# Side-chain swaps in a nanobody against a Eubacteriales metallophosphoesterase family protein

The target is a metallophosphoesterase family protein from Eubacteriales, possibly one domain of it: MKIGIISDTHNLLREEVIHNLKGCDLIIHAGDICNNDILERLKNIAKTVAVKGNNDKGDLEAILKEDEIIEIEGKRIYIVHERNNISINLEEVDIVIYGHSHKYNLE

The starting nanobody, numbered sequentially along its chain: QVQLQESGGGLVQAGGSLRLSCAASGNIDQVLAMGWYRQAPGKERELVAGISFNGRTNYADSVKGRFTISRDNAKNTVYLQMNSLKPEDTAVYYCAVANSVSIGSPNSRLYWGQGTQVTVSS

The two are predicted to dock like this:
């Protein structure tokens, strides 16, 4: 399974990002999408799981959750925009994805 | 906030066919798999068939070759075609969705439908 992990797209989805996401089975967006058209473009590429970032307002704020947990191939993956917004016991997950600082941690 | 709408159950003669449907709506972005479980009286609920968001299927041994799971991604709807039905297939069939690619995984968080009765007469 190929997973594309992105965050902080803000106002434009760059063509190079679109190219790199082609062929992914799943896209994870760790927040700050900022534009509903970007979210819809991602969903047209692959199944997309997204969380709310600091700058996701309006319609996006209404549909996005602050965090998500999913399981892929036996690994529990927690997705949240900022480390300070972690609301769960991290011992219960295998992978934490957070956006704002472009860091990805295995815990 | 996932809503599941099941249909297609009923009474059928042994050897007959039924097609179950389950439409998912609401907050479905974290739904990575859909499928069907069943529970006969006095037995534990068991996985019948599952399908992941990317189309990978799995079946209980007892239904392989007779049941087919399929999905319409545009409608977020899963179907279970049940052929060559046997009295032992009699059960309440539950639609389920999971935040896991493998619906039968021990770590799956499942959201359940209300269930639909399937009765196979001899």
């Amino acid at each position: 399974m190929k997973i594309g992990i992105i965050s902080d797209t803000h106002n434009l989805l760059r063509e190079e990002v679109i190219h790199n996401l082609k062929g992914c089975d799943l896209i994870i967006h760790a927040g700050d999408i900022c534009n509903n058209d970007i979210l819809e473009r991602l969903k047209n590429i692959a199944k997309t799981v997204a969380v709310k970032g600091n700058n996701d307002k309006g319609d996006l704020e209404a549909i996005l959750k602050e965090d998500e947990i999913i399981e892929i191939e036996g690994k529990r993956i927690y997705i949240v925009h900022e480390r300070n917004n972690i609301s769960i016991n991290l011992e219960e997950v295998d992978i934490v994805i957070y956006g704002h600082s472009h860091k990805y941690n295995l815990e | 906030q996932v809503q599941l709408q099941e249909s297609g159950g009923g009474l059928v003669q042994a050897g007959g066919s039924l097609r179950l449907s389950c439409a998912a709506s609401g907050n479905i972005d974290q739904v990575l798999a859909m499928g069907w479980y069943r529970q006969a009286p006095g037995k534990e609920r068991e996985l019948v068939a599952g399908i992941s968001f990317n189309g990978r299927t799995n079946y209980a041994d007892s239904v392989k070759g007779r049941f087919t799971i399929s999905r319409d991604n545009a409608k977020n709807t899963v179907y279970l075609q049940m052929n060559s039905l046997k009295p032992e297939d009699t059960a309440v069939y539950y639609c389920a969705v999971a935040n896991s690619v493998s619906i039968g995984s021990p770590n799956s968080r499942l959201y359940w439908g209300q269930g639909t009765q399937v009765t196979v007469s001899s």

All structures and binding changes here are computational predictions, not experimental observations.

## Design 1: L32D

In the binder's CDR1, L32 rests against target K47 and I70. Scored against the target, variant L32D shows a large predicted loss in affinity. The model cannot place it reliably. A likely reason is that aspartate removes hydrophobic contact and puts a charge beside the nonpolar I70.

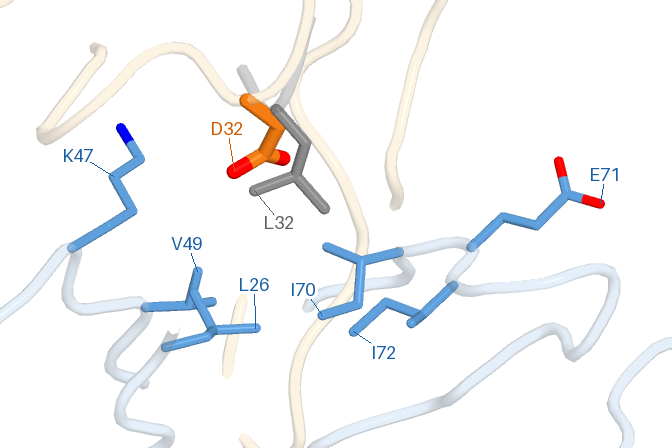
L32D laid onto the earlier pose near target K47 and I70, with the old side chain gray, the new one orange and target residues blue. Throughout, dashed lines are the polar contacts of just the one model drawn; the discussion ignores those that don't recur across predictions.

## Design 2: N107K

Binder N107, in CDR3, lies against target R76. Following N107K, the binder is predicted to bind about as strongly as before. The lysine touches target E71, forms a salt bridge with D94 and hydrogen-bonds to the G74 backbone, while its own backbone bonds to R76. The cost of desolvating and ordering a flexible, charged side chain may cancel these gains. The starting design remains the current lead.

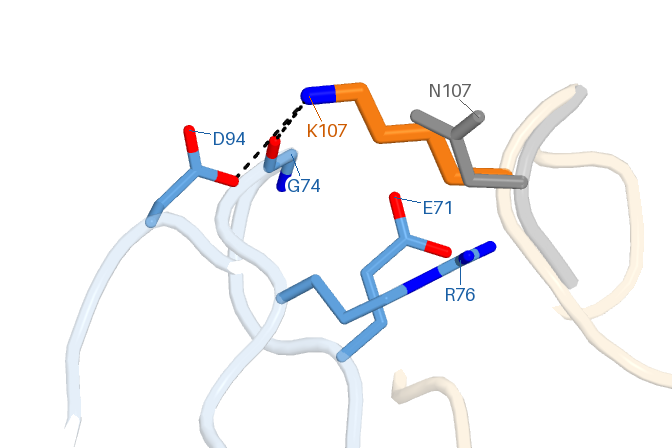
N107K with target E71, G74, R76 and D94.

## Design 3: L32G

This swap removes the binder side chain that meets target K47 and I70. According to the prediction, L32G makes the binder much worse at holding the target, and no dependable pose emerges. Glycine adds no charge, so losing leucine's nonpolar bulk may be damaging enough, perhaps compounded by a looser loop.

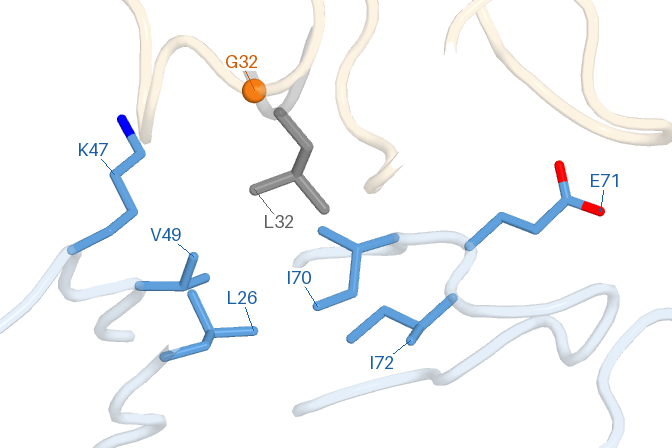
L32G laid onto the earlier pose near target K47, I70 and I72.

## Design 4: V31Y

Binder V31, in CDR1, hydrogen-bonds to target K47 through its backbone. The V31Y variant's predicted binding is stronger than that of the current lead. The backbone bond persists, the ring finds no target partner, and binder L32 loses its contact with K47. These contacts do not explain the gain. V31Y is carried forward.

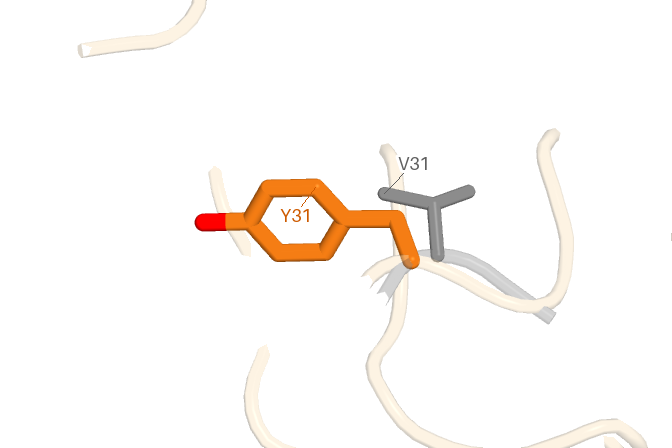
V31Y, with no target residue close enough to be drawn.

## Design 5: S100N

Binder S100, in CDR3, sits against target strand residue E71 and hydrogen-bonds to it. Variant S100N gives a steep drop in computed affinity, and its placement is uncertain. Asparagine can also donate hydrogen bonds, so its greater size is the likelier problem. The swap is dropped.

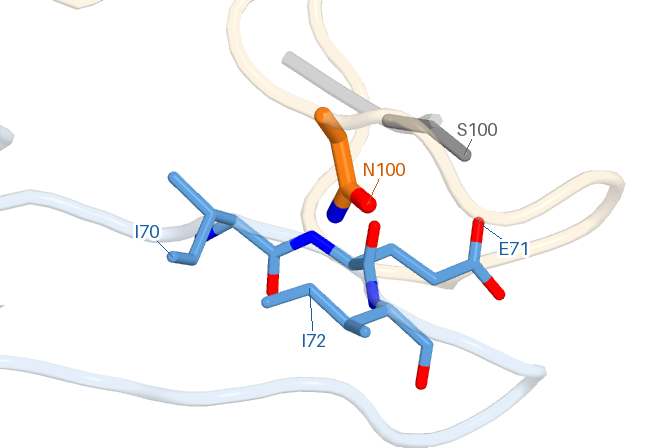
S100N laid onto the earlier pose near target I70, E71 and I72.

## Design 6: D29K

Binder D29, in CDR1, forms a salt bridge with target K43 and a backbone hydrogen bond to K47. After D29K, the binder is expected to bind far more weakly. The model finds no convincing arrangement, plausibly because a long, positive side chain now faces two target lysines. D29 stays.

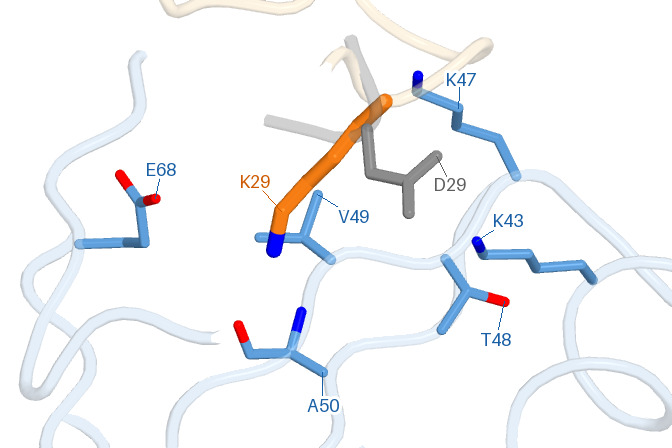
D29K laid onto the earlier pose near target K43, K47 and V49.

## Design 7: L32Y and S100N

In the current lead, binder L32 touches target I70 and I72, and binder S100 bonds to E71. The prediction is that L32Y with S100N leaves the binder much worse at holding the target, with no trustworthy pose. S100N alone already has this effect, so the tyrosine cannot be judged separately. Neither swap is kept.

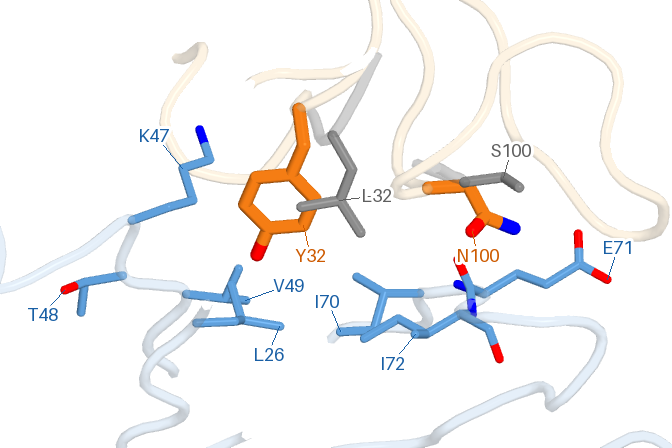
L32Y and S100N laid onto the earlier pose near target K47, I70, E71 and I72.

## Design 8: D29T and A98S

D29T replaces the binder's salt-bridge partner for target K43, while A98S alters a CDR3 residue with no lasting target contact. This variant's modelled binding is on par with that of the current lead.

T29 keeps the backbone bond to target K47 and adds a hydrogen bond to the A50 backbone. Binder N27 now meets target I63 and K65, binder L32 regains K47, and S98 still has no stable partner. The new contacts may offset the lost salt bridge. The lead is unchanged.

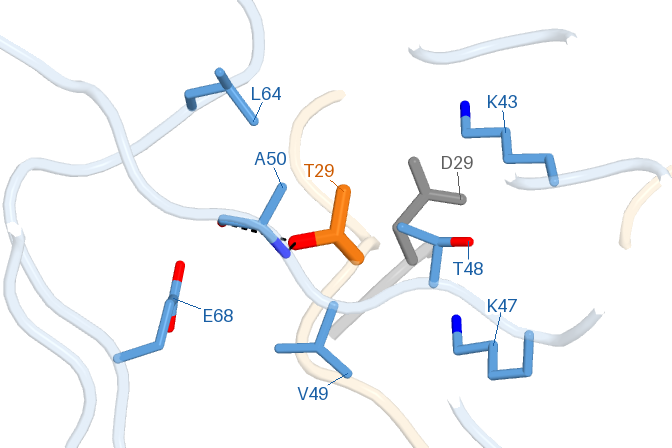
D29T with target K43, K47, V49 and A50.

## Design 9: D29T

Here the binder aspartate that pairs with target K43 becomes threonine, with no accompanying swap. Variant D29T shows essentially no change in predicted affinity.

The threonine bonds to target K47 and A50 as in design 8, and also nestles against V49, which suits a side chain with both a hydroxyl and a methyl group. The N27 and L32 contacts recur, while binder S100 loses its hydrogen bond to target E71. The K43 salt bridge thus appears replaceable, and A98S seems to have mattered little. The V31Y design still leads.

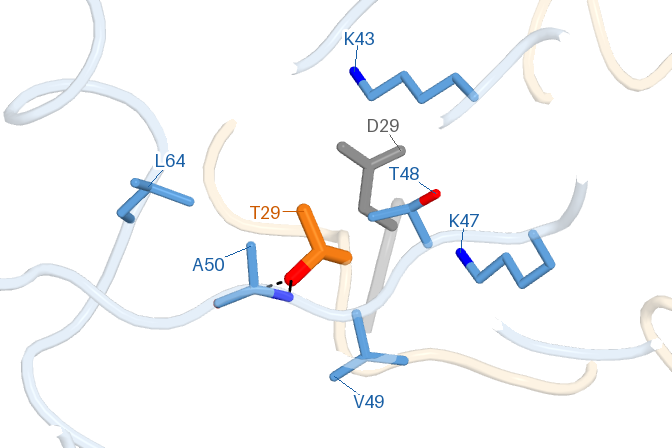
D29T with target K43, K47, V49 and A50.

## Design 10: S100Y

This swap puts an aromatic ring where the binder's serine bonds to target E71. With S100Y, the binder is predicted to bind much more weakly and cannot be positioned with confidence. Tyrosine retains a hydroxyl but holds it much farther from the backbone. Together with S100N, this suggests there is room only for a small residue. S100 stays.

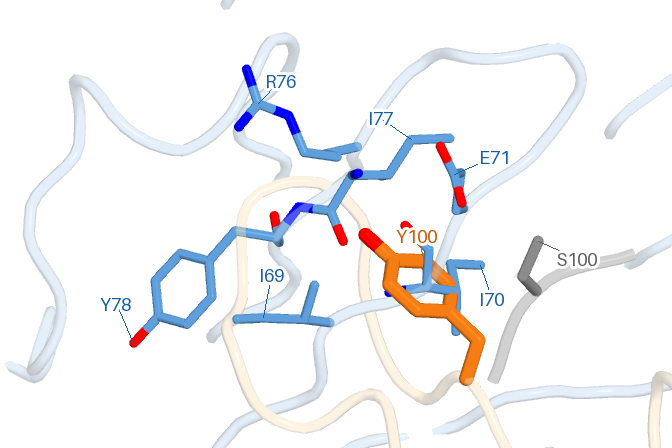
S100Y laid onto the earlier pose near target I69, E71, R76 and Y78.

## Design 11: Y31N

Binder Y31 reaches target K47 only through a backbone hydrogen bond. By the model's estimate, Y31N makes the binder far worse at holding the target, and its pose is unresolved. Asparagine could make the same backbone bond, so the contacts offer no explanation. Valine and tyrosine, both more hydrophobic, may better support the shape of CDR1. The swap is dropped.

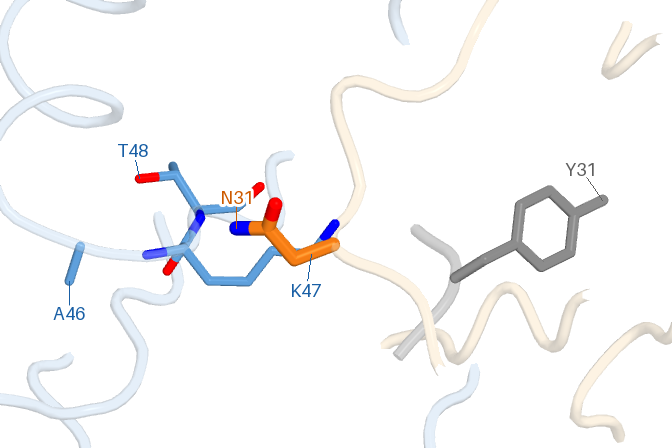
Y31N laid onto the earlier pose near target A46, K47 and T48.

## Design 12: D29T and S108A

D29T again removes the binder's salt bridge to target K43, and S108A changes a CDR3 serine that only grazes target E71. Predicted binding for this pair is stronger than that of the current lead.

T29 again engages target K47, V49 and A50, binder N27 meets I63 and K65, and binder L32 regains K47. A108 remains marginal to the interface. Since D29T alone is neutral, S108A appears to make the difference in this background, though its own contacts do not show how. Both swaps are carried forward.

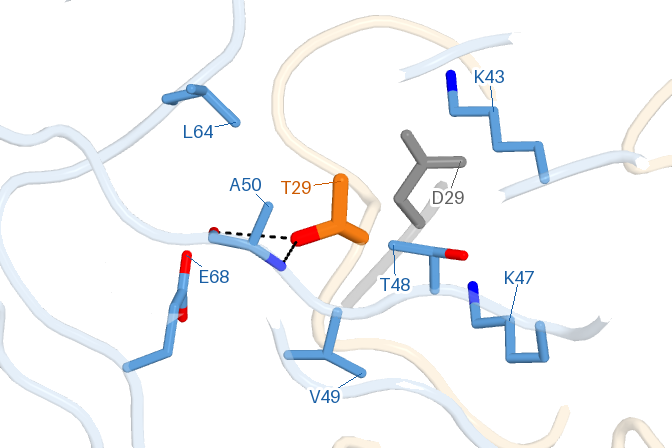
D29T with target K43, K47, V49 and A50.

## Design 13: Y31V

Y31V restores the original valine at the binder position whose backbone bonds to target K47. Scored against the target, this variant shows a predicted gain in affinity.

The backbone bond remains. Binder N27 trades its packing against target I63 for hydrogen bonds to the backbones of helix residues A62 and I63, which suggests a subtle repositioning of CDR1. Tyrosine is favored in design 4 and valine here, so the preference seems to depend on the other swaps present. This design becomes the current lead.

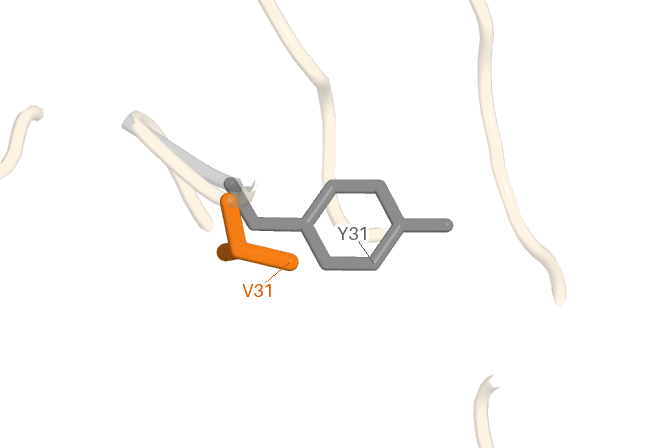
Y31V, with no target residue close enough to be drawn.

## Design 14: L32N and S105R

Binder L32 now touches target K47, I70 and I72, while binder S105, in CDR3, hydrogen-bonds to E71. Following L32N and S105R, computed binding is far weaker, and no reliable complex emerges. A polar amide at position 32 probably suits the isoleucines poorly, but arginine could also crowd E71, and the effects cannot be separated. Neither swap is kept.

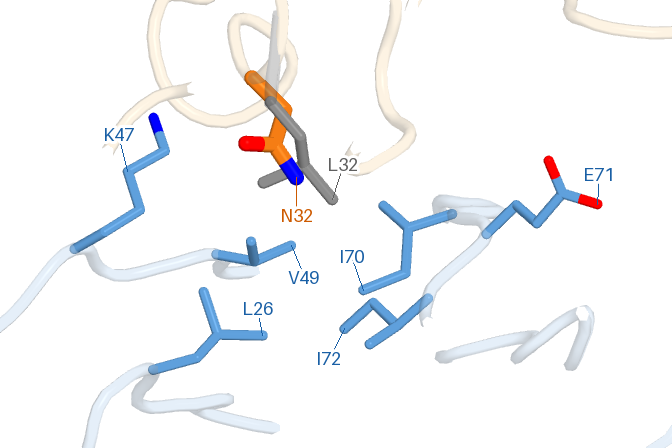
L32N laid onto the earlier pose near target K47, I70 and I72.

## Design 15: G104S

Binder G104, in CDR3, has no persistent contact with the target. According to the prediction, G104S makes the binder no better or worse at holding it. The serine also finds no partner, so the loop seems simply to tolerate a small side chain here. The lead keeps G104.

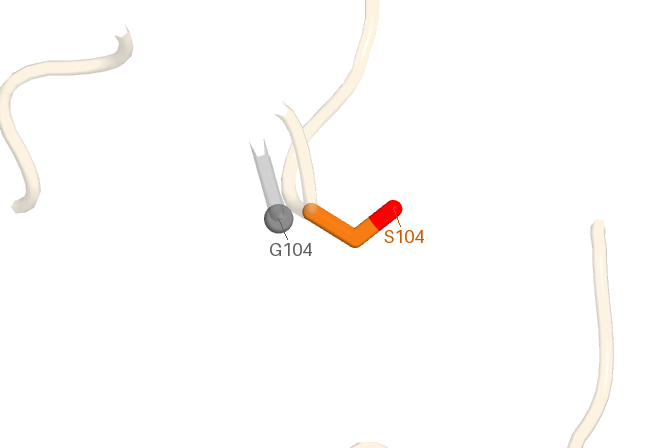
G104S, with no target residue close enough to be drawn.

## Design 16: L32A

L32A shortens the binder side chain lying against target K47, I70 and I72. This variant's predicted binding is much weaker than that of the current lead, and its position on the target is uncertain. Alanine is nonpolar and less flexible than glycine, so the result suggests that leucine's reach and bulk are needed. L32 stays.

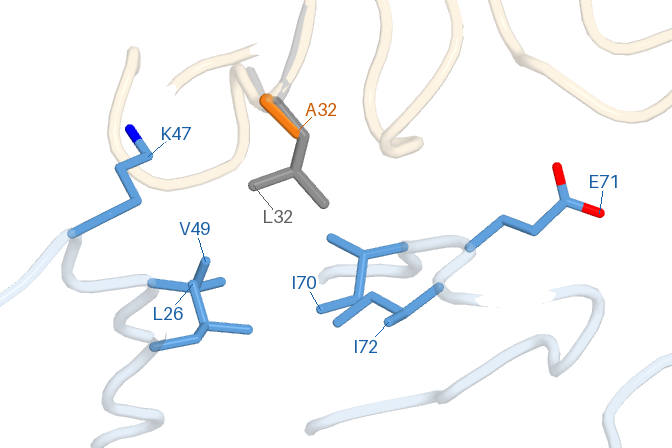
L32A laid onto the earlier pose near target K47, I70 and I72.

## The resulting nanobody

The best design overall is design 13, which differs from the start by D29T and S108A. Its predicted binding is far stronger than the starting nanobody's, although the modelled interface is only moderately confident.

Its sequence is: QVQLQESGGGLVQAGGSLRLSCAASGNITQVLAMGWYRQAPGKERELVAGISFNGRTNYADSVKGRFTISRDNAKNTVYLQMNSLKPEDTAVYYCAVANSVSIGSPNARLYWGQGTQVTVSS

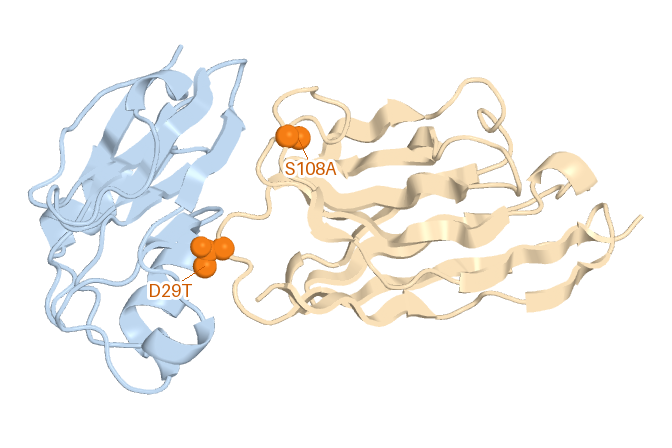
The whole final complex, with the target pale blue, the binder pale orange and the side chains that differ from the start as orange spheres.

## What this target wants from a binder

The predictions favor a binder whose CDR3 runs along the target's I69 to I72 strand. Binder N99 and V101 pair with the backbone of target E71, while S100, S105 and N107 also hydrogen-bond to that residue. Position 100 favors the small serine over asparagine or tyrosine. Positions 104 and 107 tolerate serine and lysine, respectively, without benefit, and alanine is favored at 108 alongside T29.

Binder L32 supplies hydrophobic bulk against target K47, I70 and I72, and no design that replaces it holds up. Binder F53, never varied, covers target M1, L26 and K47 nearby. Position 29 accepts aspartate for target K43 or threonine for V49 and A50, while N27 reaches the target helix at A62 and I63. Position 31 takes valine or tyrosine depending on background, with valine preferred in the final design.

The predictions argue against shrinking or charging L32, enlarging S100, putting asparagine at 31, or placing lysine at 29 beside the target's own lysines.